The target, a DNA alkylation repair protein from Actinomycetes: MTTLATTIRSALADAADPERAAGQQAYMKSTMPFRGVSLPHVRTAVRAAATGERDPAILRTSALELWDEARFREDRYAAMALLALRPARGDLAIVPLIEHMVRTGRWWDFTDDLAHRVAELHDAQPAATAALVRRWSTDDDMWVRRIAIISQLGRRDRVDAALLSDVITPNLADPEFFIRKAIGWALREYARVAPAWVAAFVAERPLSPLSRREALKHIGDQSASGTTASATVSGAATRPSRT

The starting design, a 94-residue minibinder: MKFDFNKVDKDELRKDLAEVLGVLEEDVDIEVKDGSLYIDLKGYSPYGEPLDDAYDVYELFKRKYPDLRPKVIATEVENELGGKSHKIKVEEEN

The predicted pose of the binder on its target:
């Protein structure tokens, strides 16, 4: 293993909290044990260990080693956090690692975190990334199809609507919960900037009930209230409009 | 006369909650405590908002239990990984 990967593994061991580990493992339905380190702490430990490292090849090699030799689930979170560091971002060289991690991790915590890396690739390498996610959208592996569907989350008005349609359409009849949820999530987020486009998309296509309900959740007479930590509904409640 | 949450069919309610909240049925945990009904979402999707959850649960309870005047409270809490989840409480209004 690289010195960086060894340093990260040691830092995570030093931060272990066995009192939290069982709860984290149950929450994630993970067969791999946890050390009890929170995601924010994992990310902080990775940034600290990688301070001054500017070689993206070192970051990629360390990420692969932490992922493949993972003893605890946080080792895999740390591998993904290395790919989030500035020297590694927006570089097509991370694509084989992303694909490997999605195919071997096979769960939402890995897939959804790695989707942020693909969103950055969309900004840096738009044509190559569009071709990549179109290919991924018909893959036999549902987690590869899921990352394609959600690869534009967070891009707001930079979303390529034609690409979004192309990655969702082959998956519309898929009964898998995580695919139906991904379709709904991607459309719900795009509806915040393009509500008319999403309304038309939903009206013209056979979405599952889950995907349809999620896609339309913020369309209509809702006021944006995106910072409330608590909400109460009673009496003659009306769903607030969102923009 | 007060609504008795202990008399609801929890298995049926769990299925209905999973549908309206857009989660897996196995991730819905229901507990009745001190005259209120509590819903915990294990493995809940990170992009839900408390108001959306509160409204969806309110509409479900109003539809399923016409004798109940539901008051639904959804609160953002820290999950086991240090991220976000929701805790939902249903009680009878007044």
């Amino acid at each position: 293993m690289t010195t960086l990967a060894t340093t990260i593994r040691s830092a995570l061991a030093d931060a272990a909290d066995p009192e939290r580990a069982a709860g984290q493992q149950a929450y994630m339905k993970s067969t791999m044990p946890f050390r009890g380190v929170s995601l924010p702490h994992v990310r902080t430990a990775v940034r600290a260990a990688a301070t001054g490292e500017r070689d993206p090849a070192i970051l990629r090699t360390s990420a692969l080693e932490l992922w493949d030799e993972a003893r605890f689930r946080e080792d895999r979170y740390a591998a993904m956090a290395l790919l989030a560091l500035r020297p590694a971002r927006g570089d097509l060289a991370i694509v084989p690692l992303i694909e490997h991690m999605v195919r071997t991790g096979r769960w939402w915590d890995f897939t959804d975190d790695l989707a942020h890396r693909v969103a950055e690739l969309h900004d840096a390498q738009p044509a190559a990334t569009a071709a990549l996610v179109r290919r991924w959208s018909t893959d036999d592996d549902m987690w590869v199809r899921r990352i394609a569907i959600i690869s534009q989350l967070g891009r707001r008005d930079r979303v390529d609507a034609a690409l979004l349609s192309d990655v969702i359409t082959p998956n519309l009849a898929d009964p898998e919960f995580f695919i139906r949820k991904a379709i709904g999530w991607a459309l719900r987020e795009y509806a915040r900037v393009a509500p008319a486009w999403v309304a038309a998309f939903v009206a013209e296509r056979p979405l599952s009930p889950l995907s349809r309900r999620e896609a339309l959740k913020h369309i209509g007479d809702q006021s944006a209230s995106g910072t409330t930590a608590s909400a109460t509904v009673s009496g003659a409640a009306t769903r607030p409009s969102r923009t | 006369m007060k609504f008795d949450f202990n008399k609801v069919d929890k298995d049926e309610l769990r299925k209905d909650l999973a549908e309206v909240l857009g989660v897996l049925e196995e991730d819905v945990d229901i507990e009745v405590k001190d005259g209120s009904l509590y819903i915990d979402l294990k493995g809940y999707s990170p992009y839900g908002e408390p108001l959306d959850d509160a409204y969806d649960v309110y509409e479900l309870f109003k539809r399923k239990y016409p004798d109940l005047r539901p008051k639904v409270i959804a609160t953002e809490v820290e999950n086991e990984l240090g991220g976000k989840s929701h805790k939902i409480k249903v009680e009878e209004e007044n």

The site spans the target's helical and loop residues around Tyr27 and Lys29, a helical surface bearing Phe177, Lys181, Trp185 and Arg188, and a strand from Ser230 to Val233. All structures and binding effects here are computed estimates that only experiments could confirm. Every mutation is in the binder, and each mutant is built from and compared with the incumbent, the best design so far.

Problem: Strand residue Ser85 just grazes the target's Tyr27. Is it correct to say that p.Ser85Val outperforms the incumbent?

Solution: Incorrect; it is predicted to underperform. Valine grazes the same ring, so the contacts do not explain the decline.

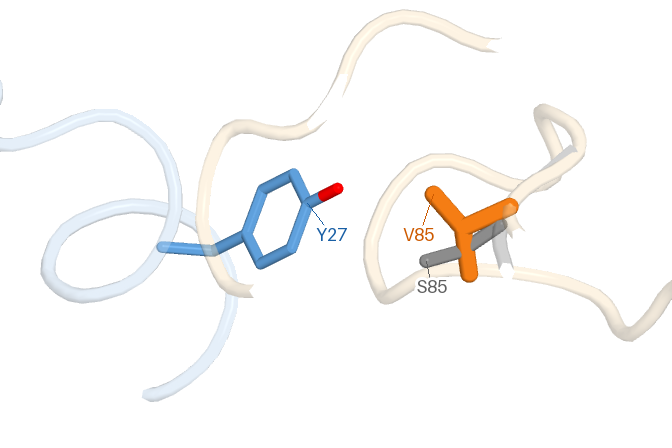
p.Ser85Val beside the target's Tyr27, with the old side chain gray, the new one orange and target residues blue. In every panel, a dashed line is a polar contact in that particular model; only those that persist from model to model count as bonds in the text.

Problem: Strand residue Lys71 rests against the target's Thr232 and Ser234. How does p.Lys71Gln fare?

Solution: About equally, by prediction. Glutamine keeps both contacts, suggesting that these neutral neighbours need no positive charge.

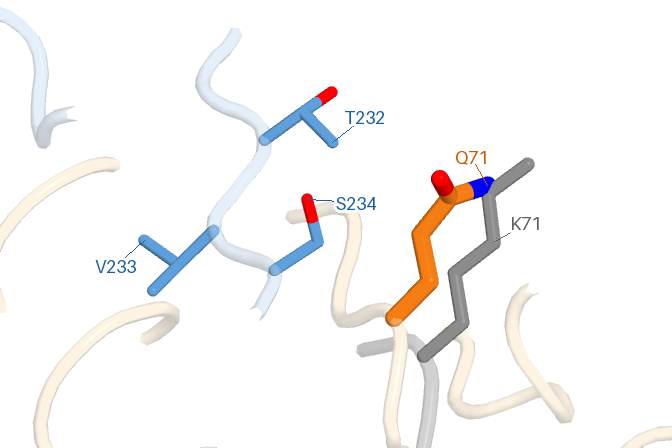
p.Lys71Gln with the target's Thr232, Val233 and Ser234.

Problem: Loop residue Gly22 hydrogen-bonds through its backbone to the target's Lys181. Would dropping p.Gly22Ser from the panel mean missing a better binder?

Solution: Yes; it is predicted to bind better and becomes the incumbent. Serine keeps that bond, nestles against the target's Lys181, Leu210 and Glu214, and hydrogen-bonds to Arg213 and Glu214. A small polar side chain probably fills space that glycine leaves empty.

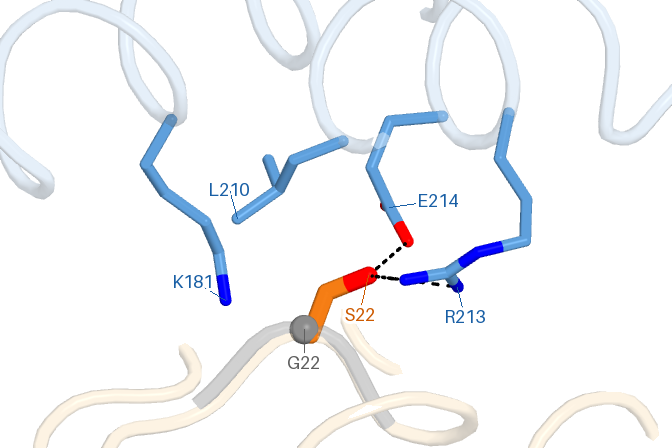
p.Gly22Ser with the target's Lys181, Leu210, Arg213 and Glu214.

Problem: Helix residue Tyr55 lies against the target's Val233 and Arg239, hydrogen-bonding to the arginine's backbone. Is p.Tyr55Glu positive, negative or null for affinity?

Solution: Null, most likely, in the prediction. Glutamate only brushes Val233, so the ring's contacts seem to contribute little.

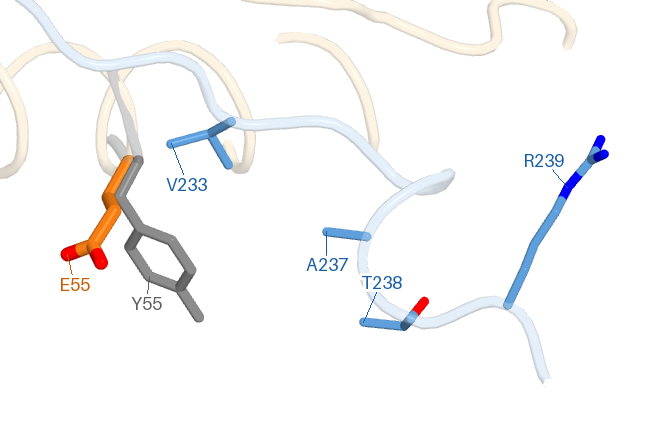
p.Tyr55Glu with the target's Val233, Ala237, Thr238 and Arg239.

Problem: Strand residue Leu41 makes only glancing contact with the target's Tyr27. Could you say whether p.Leu41Ala is favourable?

Solution: It is predicted to be unfavourable. Alanine has no lasting contact with the target, and the binder's Ser22 and Tyr47 lose contact with the target's Leu210 and Glu214, respectively. Leucine may support the binder's loops from within.

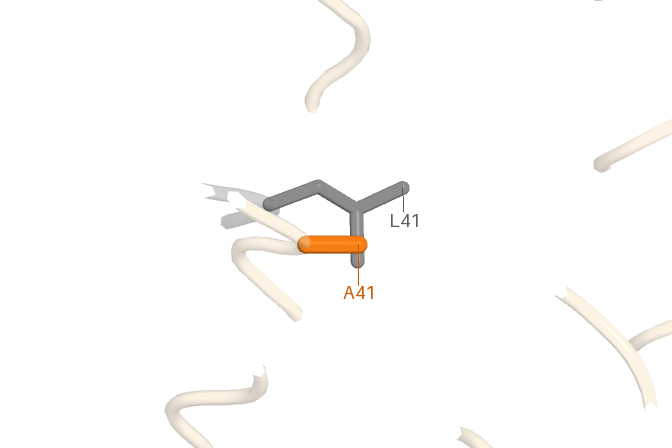
p.Leu41Ala, with no target residue close enough to draw.

Problem: Loop residue Leu24 sits against the target's Phe177 and Phe178. Does p.Leu24Asp leave binding unchanged?

Solution: No, predicted binding falls sharply, and the mutant cannot be placed reliably on the target. Aromatic rings offer a carboxylate little in exchange for the water it must shed, which probably explains the loss.

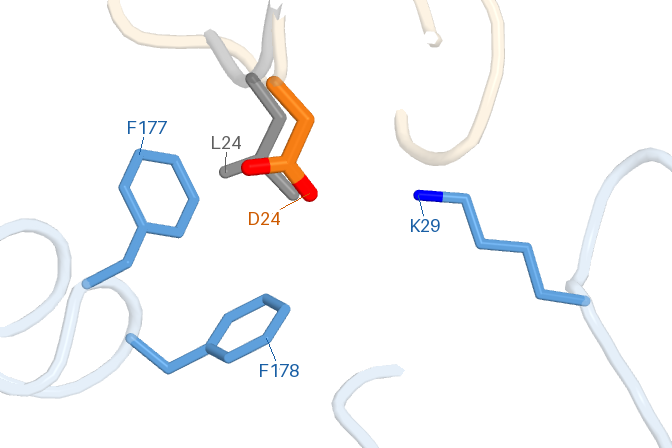
p.Leu24Asp with the target's Lys29, Phe177 and Phe178.

Problem: Loop residue Pro46 leans on the target's Trp185. Is it correct that p.Pro46Asp outperforms the incumbent?

Solution: Correct, as predicted, and it joins Ser22 in the new incumbent. Aspartate contacts the target's Lys181 and Trp185 and forms a salt bridge with Arg188, which plausibly outweighs repulsion from nearby Glu214. The binder's loop also shifts its contacts: Tyr47 leaves Lys181, Trp185 and Arg188, while Tyr44 meets the target's Phe177 and Phe178, and Ser45 hydrogen-bonds to the target's Asp112.

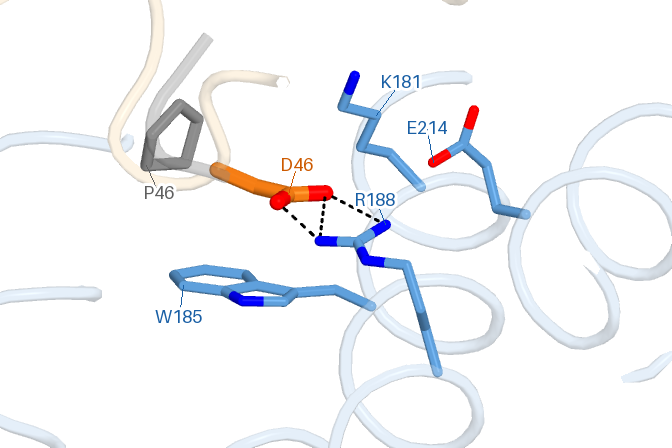
p.Pro46Asp with the target's Lys181, Trp185, Arg188 and Glu214.

Problem: Loop residue Leu81 touches the target's Gln24, Met28, Phe34 and Leu39, pairing backbones with Leu39, while strand residue Gly83 makes no lasting contact. How does p.Leu81Ile together with p.Gly83Phe fare?

Solution: It fares better in the prediction, and both mutations are carried forward. Isoleucine keeps leucine's contacts except the packing against Leu39. Phenylalanine reaches the target's Met28, Leu39, Trp108 and Asp109. Fuller coverage of this largely hydrophobic patch may help, but neither mutation is tested alone, so the credit belongs to the pair.

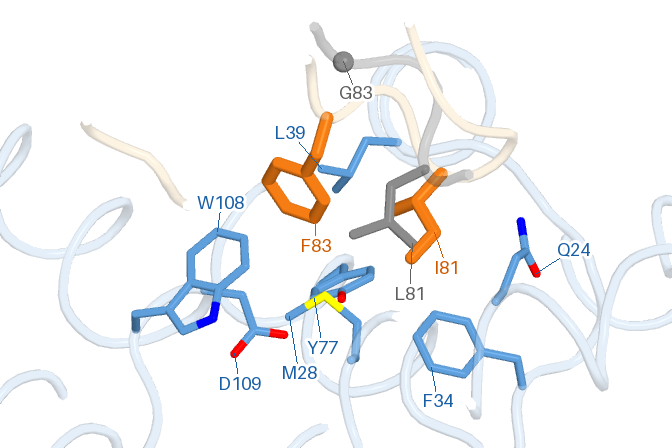
p.Leu81Ile and p.Gly83Phe with the target's Gln24, Met28, Phe34, Leu39, Tyr77, Trp108 and Asp109.

Problem: Loop residue Glu80 forms a salt bridge with the target's Arg20 and a backbone hydrogen bond to Gln24. Would dropping p.Glu80Pro mean missing a better binder?

Solution: No; predicted binding declines steeply. Proline's backbone bonds to Arg20 and Gln24, and its ring meets Gln24 and the target's Tyr27, but the salt bridge disappears. The lost charge and a stiffer loop may both contribute.

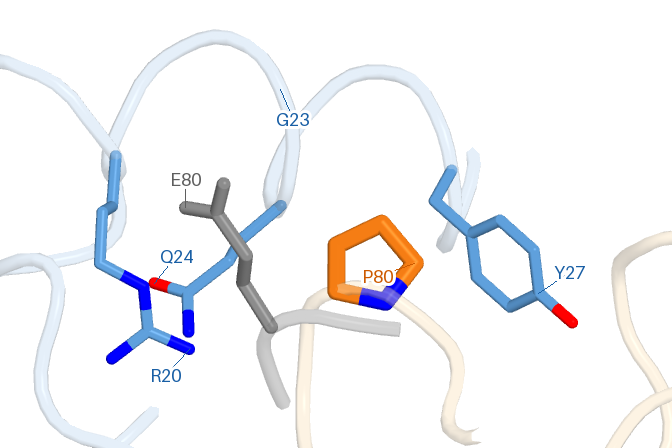
p.Glu80Pro with the target's Arg20, Gly23, Gln24 and Tyr27.

Problem: In the binder's loops, Asp27 forms a salt bridge with the target's Lys29, and Lys42 lies along the target's Tyr27. How would you rate p.Asp27Leu together with p.Lys42Leu?

Solution: Strongly negative for predicted affinity. Leu42 still meets Tyr27, but Leu27 scarcely reaches Lys29, and the binder's Glu26 also loses its bridge to that lysine. The binder's Tyr44 leaves the target's Phe177 and Phe178. Lost charge pairing is a plausible cause, though the mutations' effects cannot be separated here.

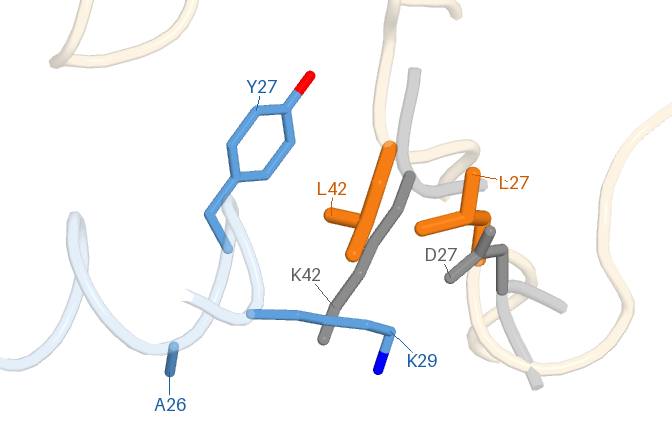
p.Asp27Leu and p.Lys42Leu with the target's Ala26, Tyr27 and Lys29.

Problem: The incumbent's Asp27 pairs its charge with the target's Lys29. Could you say whether p.Asp27Asn is favourable?

Solution: No, it is computed to be unfavourable. Asparagine has a similar shape and hydrogen-bonds to Lys29, but cannot form the salt bridge. With the leucine mutant, this suggests that the negative charge itself matters.

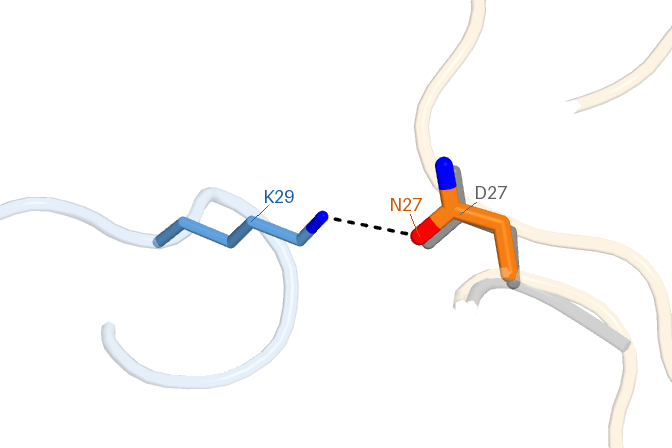
p.Asp27Asn with the target's Lys29.

Problem: Strand residue Asn79 rests on the target's Tyr27. Does p.Asn79Pro leave binding unchanged?

Solution: No, predicted binding goes down. The Tyr27 contact persists, so the contacts offer no explanation. Proline, which restricts the backbone and lacks an amide hydrogen, may suit the strand poorly.

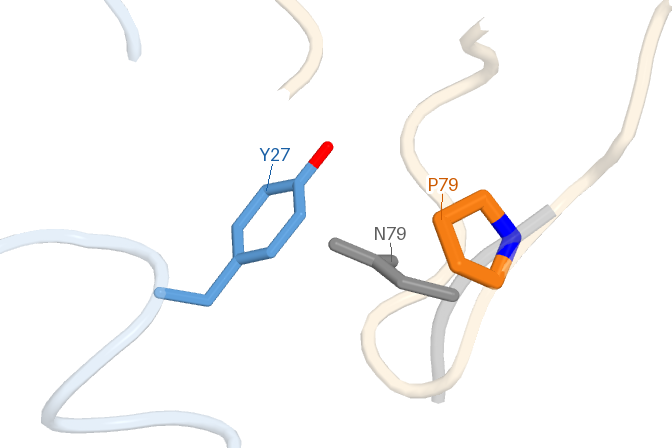
p.Asn79Pro with the target's Tyr27.

Problem: Loop residue Glu49 touches the target's Ser225 and Gly226, hydrogen-bonding to the glycine's backbone. Is it correct that p.Glu49Asp outperforms the incumbent?

Solution: Incorrect; predicted performance is on par. The shorter aspartate loses the bond and only skims both residues, suggesting that this contact is dispensable.

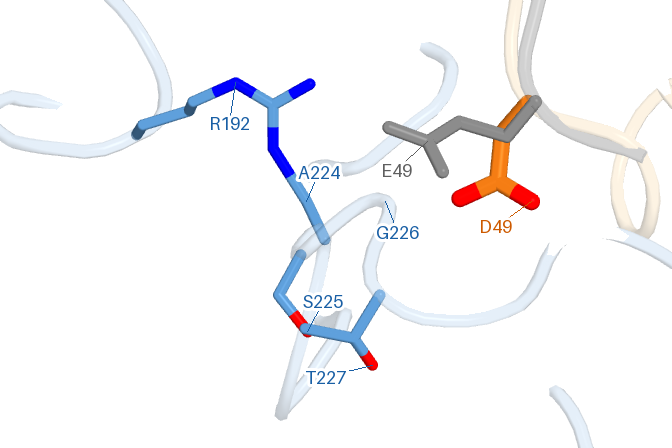
p.Glu49Asp with the target's Arg192, Ala224, Ser225, Gly226 and Thr227.

Problem: Strand residue Lys89 has no regular contact with the target. How does p.Lys89Glu fare?

Solution: About equally, by computation. Glutamate also stays clear of the target, probably explaining why the charge reversal is tolerated.

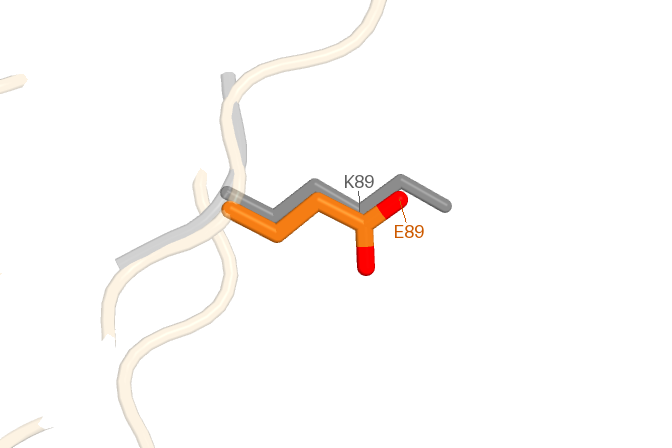
p.Lys89Glu, with no target residue close enough to draw.

Problem: Strand residue Ile73 lies against the target's Thr232. Would dropping p.Ile73Thr mean missing a better binder?

Solution: No, it is expected to bind about the same. Threonine hydrogen-bonds to Thr232, and the binder's Thr75 gains a bond to the target's Ser230. Polar contacts apparently substitute for the packing without surpassing it.

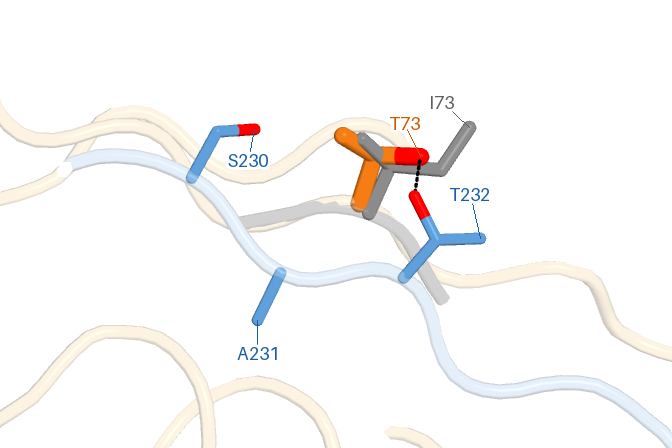
p.Ile73Thr with the target's Ser230, Ala231 and Thr232.

Problem: Loop residue Ser45 hydrogen-bonds to the target's Asp112 and touches Trp185. Is p.Ser45Val positive, negative or null for affinity?

Solution: Negative, most likely, in the prediction. Valine holds neither contact. It has no hydroxyl to offer the carboxylate, and its branched shape may fit poorly.

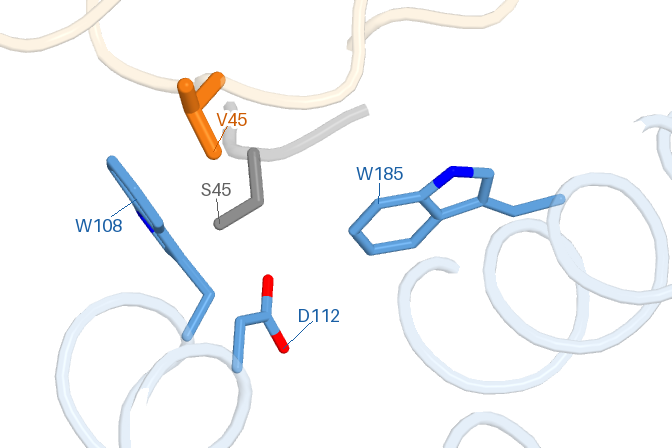
p.Ser45Val with the target's Trp108, Asp112 and Trp185.

Problem: Loop residue Gly43 hydrogen-bonds through its backbone to the target's Tyr27. Could you say whether p.Gly43Asn is favourable?

Solution: It is predicted to be unfavourable. Asparagine bonds backbone to backbone with Tyr27, touches the target's Lys29 and Trp107, and hydrogen-bonds to Trp107 and Trp108. However, the binder's Tyr44 loses the target's Trp108 and Phe177, so the added side chain may displace more valuable packing.

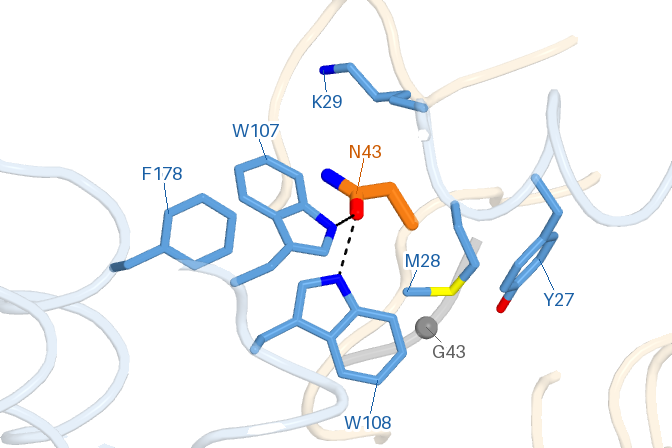
p.Gly43Asn, with the old binder laid onto the new pose, beside the target's Tyr27, Met28, Lys29, Trp107, Trp108 and Phe178.

The best design overall carries p.Gly22Ser, p.Pro46Asp, p.Leu81Ile and p.Gly83Phe. It ranks far above the starting design in predicted binding, with a confidently modelled interface.

Its sequence: MKFDFNKVDKDELRKDLAEVLSVLEEDVDIEVKDGSLYIDLKGYSDYGEPLDDAYDVYELFKRKYPDLRPKVIATEVENEIGFKSHKIKVEEEN

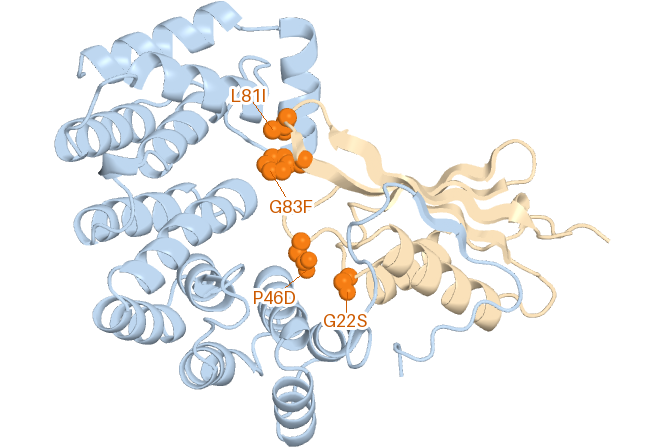
The whole final complex, with the target pale blue, the binder pale orange and side chains that differ from the start as orange spheres.

The predictions favor hydrophobic side chains on the target's nonpolar patches: the binder's Leu24, accompanied by Tyr44, against Phe177 and Phe178, and its Ile81 and Phe83, supported only as a pair, around Met28, Phe34, Leu39 and Trp108. They favor acids at binder positions 27, 46 and 80, facing the target's Lys29, Arg188 and Arg20, and small hydroxyl side chains at binder positions 22 and 45, facing its Glu214 and Asp112.

The binder's Val72, Ala74 and Glu76 pair backbones with the target's Ala229 to Val233 stretch, and its Asp52 and Asp56 form salt bridges with the target's Arg242, though no mutant tests these directly. Binder positions 49, 55, 71, 73 and 89 tolerate the substitutions tried. The predictions argue against a charge at binder position 24, a neutral residue at 27, proline at 79 or 80, valine at 45 or 85, and shrinking Leu41 or enlarging Gly43, even when the change adds contacts.